# Antibody substitutions against a bacterial DUF4911 domain-containing protein

The target is a bacterial DUF4911 domain-containing protein: MTYSLYYQAEIPKQFGWYITAILRSHDHLAFDRTIDVQKNIFEFFISPDKEEEFLYFMQLMEQKGAALNVKKLPNRLKP

Starting Fv, numbered sequentially along each chain: VH: QVQLQESGPGLVAPSQSLSITCTVSGFSLSRHEVNWVRQPPGKGLEWLGMIKYNGNTFYNSALKSRLSISKDNSKSQVFLKMNSLHTDDTARYYCARQILRKLDYWGQGTTLTVSS VL: DIVLTQSPASLSASVGETVTITCRASGNIGNYLAWYQQKQGKSPQLLVYYADTLADGVPSRFSGSGSGTQYSLKINSLQPDDFGSYYCQHSNGNSLTFGGGTKLEIK

Predicted complex (target, then binder):
């Protein structure tokens, strides 16, 4: 499975464990980690075939205030 | 591949009702949201309303009394109904997918002419 | 209700020039601002969202910027294919509004 798609979002610190737990419980939905602890910026690596499911999840998270500023960006691990 | 396509009557008389269908593919209406937008000839874009994944609807306050949006998830169809048509309702009508507060995919639009 | 005011309403420019169009919001919109391009006779296409993030496949000569109530779209090195209309848009998730549009014409 190739995690070639790349997203970033701000995840308020009270929701970081929740986001990671949900992603872990969904087999291979996304691989996430924090890249800016002070601003709570998370990066997400997604397989192309999981993108629609990931976007649905992130939209639900945005509606509850658990994700902000969800952006798709060029993959920083690939030129 | 995400696609949306509008189909409607083309020409309608004043005071009649409009019914336009948006058929979608490449995504599920049970997970994603669809908006209706119109554009009168030579003018800008005007938002009409949206239907959320859960079936909740929201409308442009200026048009709310004349609009109804519904959907059939199993048929992948969204419906726009507008009552009491006027000639200034003449426009191209679009459906578009909403994700994260933006419209990432649009249909080609269907033209409605309201004329006696 | 947020009102978006675009300026200018129309703009003439030559191929190779750099242009900037602006969108002012009536209140703080938290960078939930998108830009769309509409070529003559075509549907709108998403260019920029979240104030500064390019949509997939959009050339890097397009850029968005701004915060709070003031936002801009800049087009470097205009190409013939860039002429058309541009709209800004905001949504809070349950409502959506467009700016009045900017028509970009060849000089």
């Amino acid at each position: 499975m190739t995690y070639s798609l790349y997203y970033q979002a701000e995840i308020p610190k009270q929701f970081g464990w929740y986001i990671t737990a949900i992603l872990r419980s969904h087999d291979h939905l996304a691989f996430d980690r924090t890249i800016d602890v002070q601003k709570n910026i998370f990066e997400f690596f997604i397989s192309p075939d999981k993108e629609e499911e990931f976007l649905y999840f992130m939209q639900l998270m945005e509606q509850k205030g658990a994700a902000l500023n969800v952006k798709k960006l060029p993959n920083r691990l690939k030129p | 591949q995400v696609q949306l396509q509008e189909s409607g009557p083309g020409l309608v008389a004043p005071s009649q009702s409009l019914s336009i269908t948006c058929t979608v593919s490449g995504f599920s209406l049970s997970r994603h949201e669809v908006n209706w937008v119109r554009q009168p000839p030579g003018k800008g874009l005007e938002w009409l309303g949206m239907i959320k994944y859960n079936g909740n609807t929201f409308y442009n306050s200026a048009l709310k009394s004349r609009l109804s949006i519904s959907k059939d998830n199993s048929k992948s169809q969204v419906f726009l109904k507008m009552n009491s048509l006027h000639t200034d309702d003449t426009a191209r009508y679009y459906c578009a997918r909403q994700i994260l507060r933006k419209l990432d995919y649009w249909g080609q639009g269907t033209t409605l002419t309201v004329s006696s | 209700d947020i009102v978006l005011t675009q300026s200018p309403a129309s703009l003439s420019a030559s191929v190779g020039e750099t242009v900037t169009i602006t969108c002012r919001a009536s209140g703080n919109i938290g960078n939930y601002l998108a830009w769309y391009q509409q070529k003559q006779g075509k549907s709108p296409q998403l260019l920029v969202y979240y104030a500064d993030t390019l949509a997939d496949g959009v050339p890097s000569r397009f850029s968005g910027s701004g915060s709070g109530t003031q936002y801009s779209l800049k087009i470097n090195s205009l190409q013939p294919d860039d002429f058309g209309s541009y709209y800004c848009q905001h949504s809070n998730g349950n409502s959506l509004t467009f700016g009045g549009g900017t028509k970009l014409e060849i000089k």

All structures and effects on binding described here come from computation, not experiment.

## 1. VH R97K + VH L100I

These CDR-H3 substitutions leave predicted binding about the same. VH Lys97 preserves the arginine's salt bridge to target Glu52. VH Ile100 keeps the leucine's contacts with target Gln59, Glu62 and Val70 and adds Met58. Both conserve the original chemistry, and the starting design remains the reference.

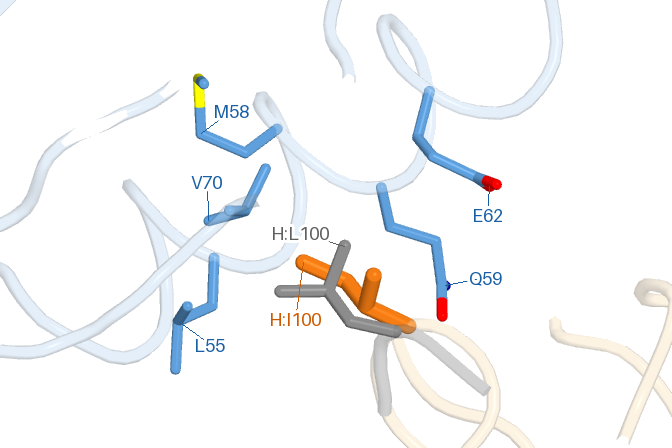
VH L100I near target Leu55, Met58, Gln59, Glu62 and Val70, with the old side chain gray, the new one orange and target residues blue. Here and below, any dashes link polar atoms that lie close in one sampled model; a bond that most other predictions lack is treated as absent in the text.

## 2. VH R101M + VL Y49N

The modelled interaction gets much weaker, and the pair is dropped. In the reference, VH Arg101 forms a salt bridge with target Glu62, while framework VL Tyr49 lies against target Lys71 and hydrogen-bonds to the Lys72 backbone. The variant cannot be placed reliably, so the lost charge, the lost ring or both could be responsible.

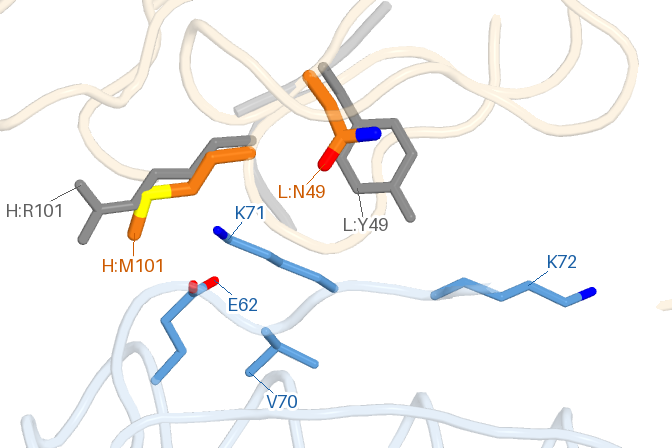
VH R101M and VL Y49N with target Glu62, Val70, Lys71 and Lys72.

## 3. VH H32F

This CDR-H1 substitution is predicted to improve binding and becomes the reference. VH His32 hydrogen-bonded to target Glu52 and touched Tyr56. Phenylalanine gives up that bond but rests against Glu52, Leu55 and Tyr56 on the target helix. Covering this partly hydrophobic patch apparently outweighs the polar contact.

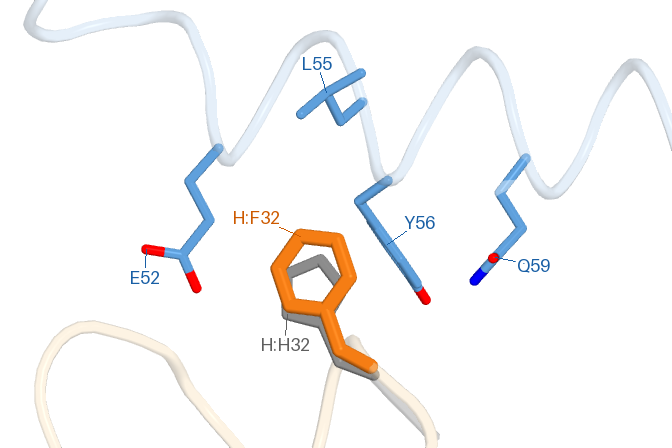
VH H32F beside target Glu52, Leu55, Tyr56 and Gln59.

## 4. VH F27L + VH R31E + VH E33R

The predicted effect is negative, so the reference stands. Within CDR-H1, VH Leu27 loses a marginal contact with target Glu52, VH Glu31 still touches target Tyr56, and VH Arg33 settles against target Gln59. Swapping a positive charge for a negative one near target Glu52 and Glu53 may cause repulsion, but no substitution is isolated.

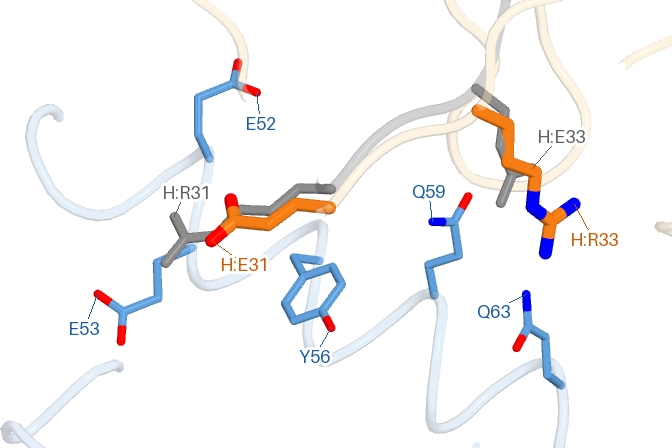
VH R31E and VH E33R with target Glu52, Glu53, Tyr56, Gln59 and Gln63.

## 5. VH S30A + VH K52R

The modelled interaction is essentially unchanged, and neither substitution is kept. Before and after, VH position 30 only grazes target Tyr56 and VH position 52 only grazes target Gln63.

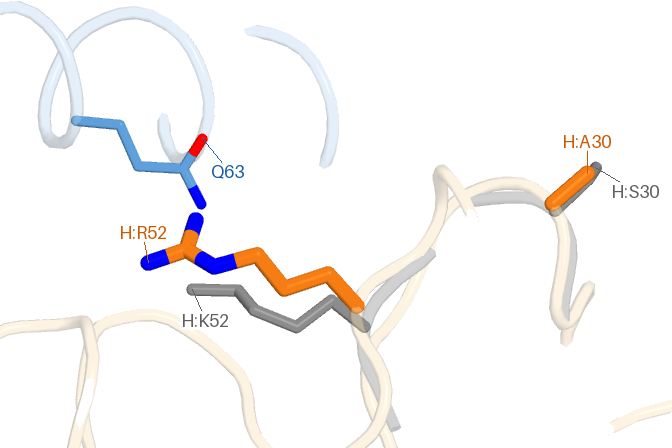
VH S30A and VH K52R, shown with target Gln63.

## 6. VH K102R

The predicted effect is neutral. In CDR-H3, VH Lys102 had no lasting contact with the target, whereas arginine hydrogen-bonds to the backbone of target Val70. That bond alone is not enough to displace the reference.

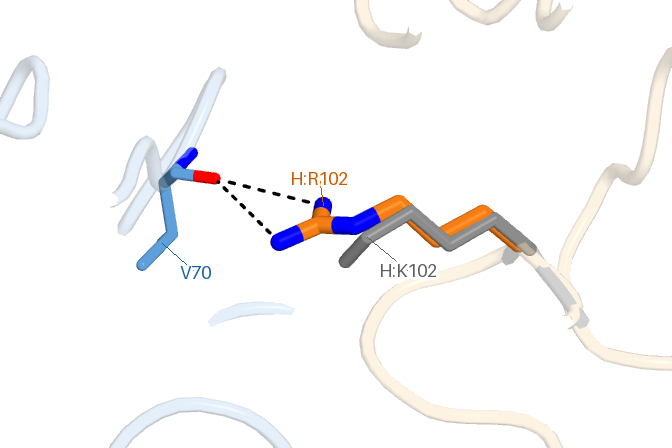
VH K102R next to target Val70.

## 7. VH G26F + VH E33Y + VL D52P

Predicted binding holds level, and the reference stays. VH Phe26 is as peripheral as the glycine was. VH Tyr33 turns fleeting contacts into packing against target Gln59 and a hydrogen bond to Gln63, but VL Pro52 removes the aspartate's salt bridge to target Lys71. Gains and losses may cancel.

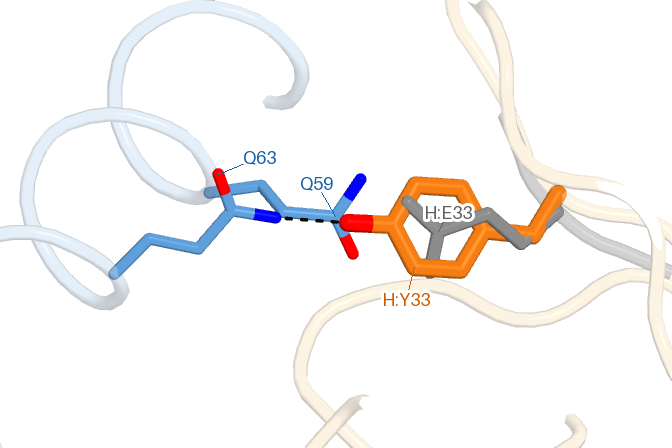
VH E33Y with target Gln59 and Gln63.

## 8. VH K52R

On its own, this CDR-H2 substitution has no appreciable predicted effect and is set aside. Arginine, like lysine, merely brushes target Gln63, consistent with variant 5.

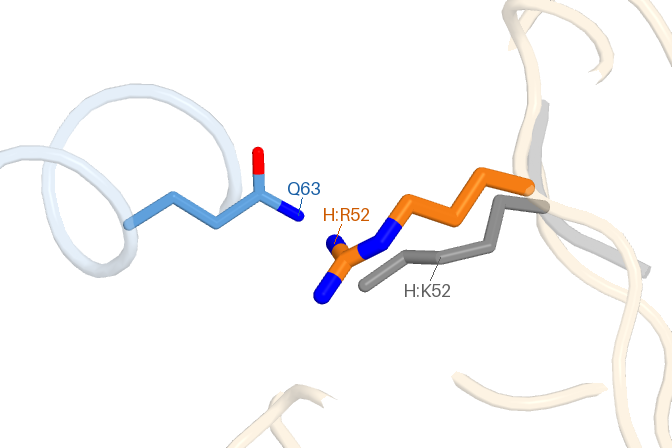
VH K52R near target Gln63.

## 9. VH G26E + VH Y53M

The modelled interaction is neither stronger nor weaker, so neither is adopted. VH position 26 stays at the fringe of target Glu52. VH Met53 retains the tyrosine's contact with target Leu60 and also reaches Tyr56, suggesting that a flexible hydrophobic chain can replace the ring.

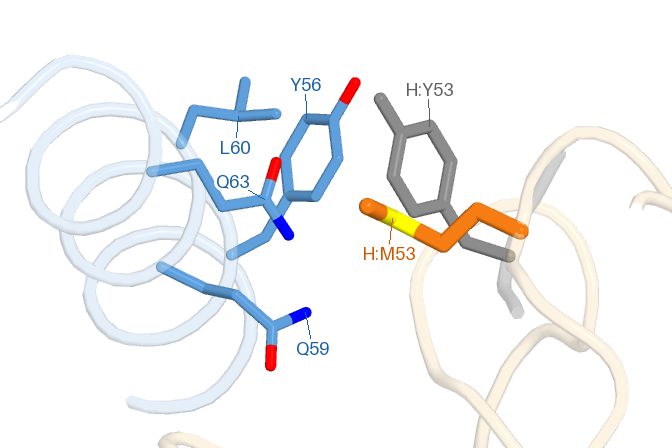
VH Y53M among target Tyr56, Gln59, Leu60 and Gln63.

## 10. VH E33T

Predicted binding hardly moves, and the reference is retained. VH Glu33 skimmed target Gln59 and Gln63, and threonine skims only Gln59. Nearby, VH Tyr53 gains a hydrogen bond to target Gln63, and VH Arg31 replaces VH Leu100 as backbone partner of target Gln59, with no net benefit.

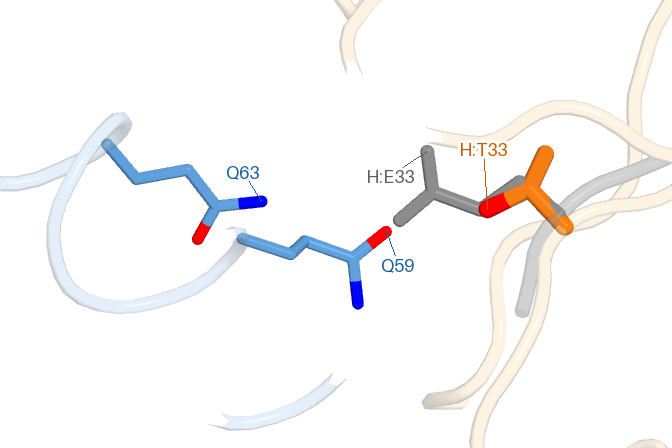
VH E33T with target Gln59 and Gln63.

## 11. VH R31Y + VH R101L + VL Y50K

This combination is predicted to impair binding severely and is discarded. No dependable bound arrangement emerges. The substitutions remove VH Arg31 from target Tyr56, the VH Arg101 salt bridge to target Glu62, and the VL Tyr50 ring from target Asn69 and Lys71. Losing VH Arg101 echoes variant 2, which makes it a suspect without proving its role.

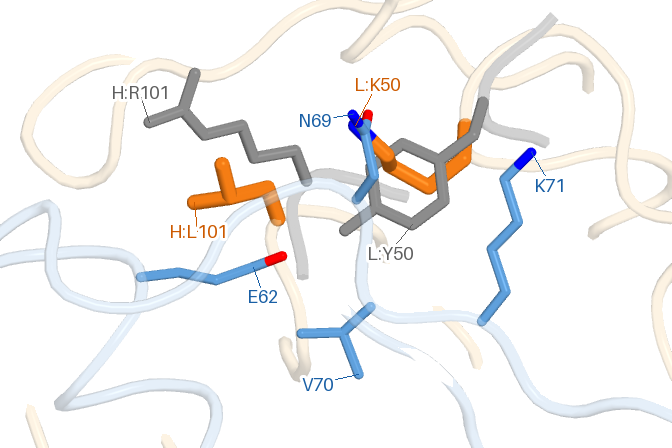
VH R101L and VL Y50K with target Glu62, Asn69, Val70 and Lys71.

## 12. VH Y53W + VL Y49F + VL D56T

The modelled interaction gets weaker, leaving the reference in place. VH Trp53 adds target Tyr56 to the existing Leu60 contact. However, VL Phe49 lacks the hydroxyl that bonded to the target Lys72 backbone, and VL Thr56 loses the salt bridge to that lysine. Releasing this target strand is a plausible cause.

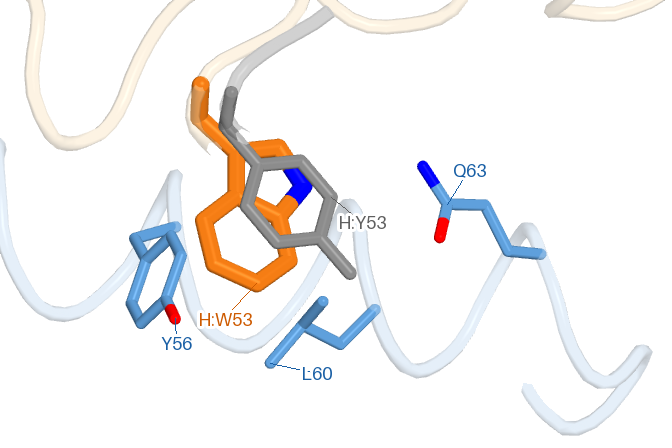
VH Y53W beside target Tyr56, Leu60 and Gln63.

## 13. VH K102R + VL G93R

The predicted effect is positive, and both join the reference. VH Arg102 again bonds to the target Val70 backbone. In CDR-L3, where glycine made no stable contact, VL Arg93 lies against target Gln63 and hydrogen-bonds to the backbone of Glu62 and Gln63. Arginine suits the exposed carbonyls typical of a helix end. Since VH K102R alone was neutral, VL G93R probably supplies the gain, possibly in cooperation with it.

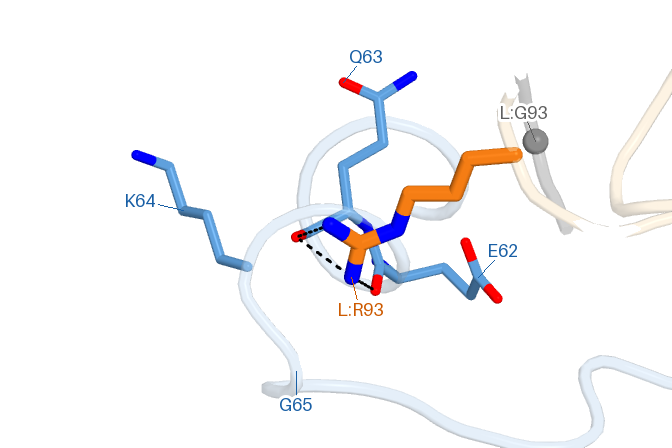
VL G93R with target Glu62, Gln63, Lys64 and Gly65.

## 14. VH E33N + VH L100F + VL N94S

The modelled interaction gets stronger, making this the new reference. VH Phe100 keeps the leucine's contacts with target Gln59, Glu62 and Val70, extends to Leu55 and Met58, and restores the backbone hydrogen bond to Gln59. Neither VH Asn33 nor VL Ser94 engages the target persistently. Better filling between helix and loop is a likely explanation, though the phenylalanine is not tested alone.

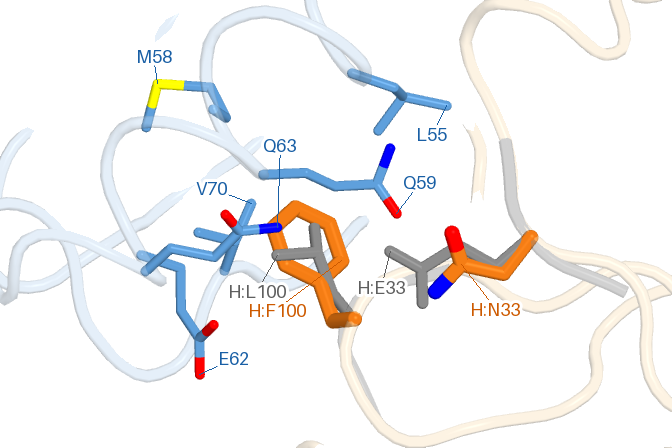
VH L100F and VH E33N with target Leu55, Met58, Gln59, Glu62, Gln63 and Val70.

## 15. VH F100N + VL R93T

These substitutions are predicted to impair binding greatly and are not kept. Small, polar VH Asn100 hydrogen-bonds to target Glu62 but abandons Leu55, Met58, Gln59 and Val70. VL Thr93 loses the arginine's hold on target Gln63. Both losses may contribute.

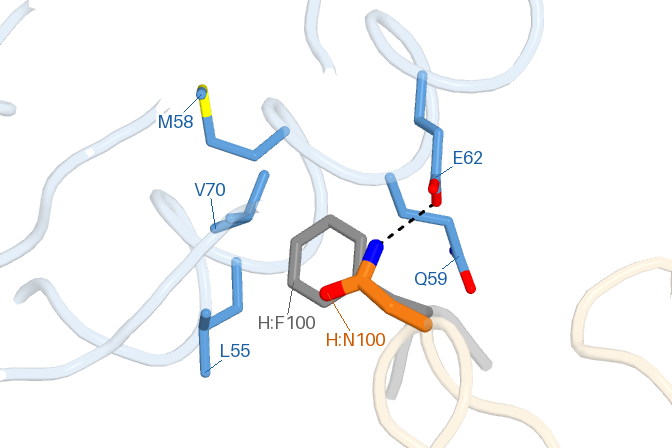
VH F100N with target Leu55, Met58, Gln59, Glu62 and Val70.

## What the predictions favor

The best design is variant 14, with far stronger predicted binding than the start. It carries VH H32F + VH E33N + VH L100F + VH K102R + VL G93R + VL N94S.

Final sequence: VH: QVQLQESGPGLVAPSQSLSITCTVSGFSLSRFNVNWVRQPPGKGLEWLGMIKYNGNTFYNSALKSRLSISKDNSKSQVFLKMNSLHTDDTARYYCARQIFRRLDYWGQGTTLTVSS VL: DIVLTQSPASLSASVGETVTITCRASGNIGNYLAWYQQKQGKSPQLLVYYADTLADGVPSRFSGSGSGTQYSLKINSLQPDDFGSYYCQHSNRSSLTFGGGTKLEIK

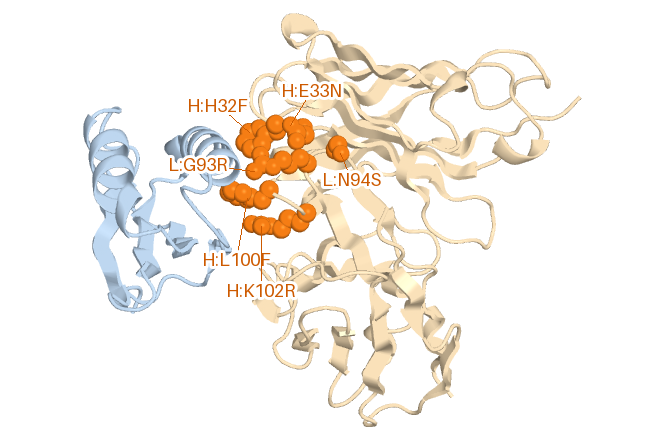
The final complex, with the target pale blue, the binder pale orange and side chains that differ from the start as orange spheres.

Along the target helix, the predictions favor hydrophobic rings: VH Phe32 against target Leu55, and VH Phe100 spanning target Leu55, Met58 and Val70. Arginines complement the polar sites, with VH Arg31 at target Glu52, VH Arg101 at target Glu62 and VL Arg93 at the target Gln63 backbone. Along the target's loop and strand, the favored arrangement keeps VL Tyr49 and VL Tyr50 against target Lys71, with the former's hydroxyl and acidic VL Asp56 holding target Lys72.

VH positions 26, 30, 33 and 52 appear more tolerant. Although the evidence comes from combined substitutions, the predictions argue against an acid at VH 31, a small polar residue at VH 100, removing the arginine at VH 101 or VL 93, and stripping away the polar partners of target Lys72.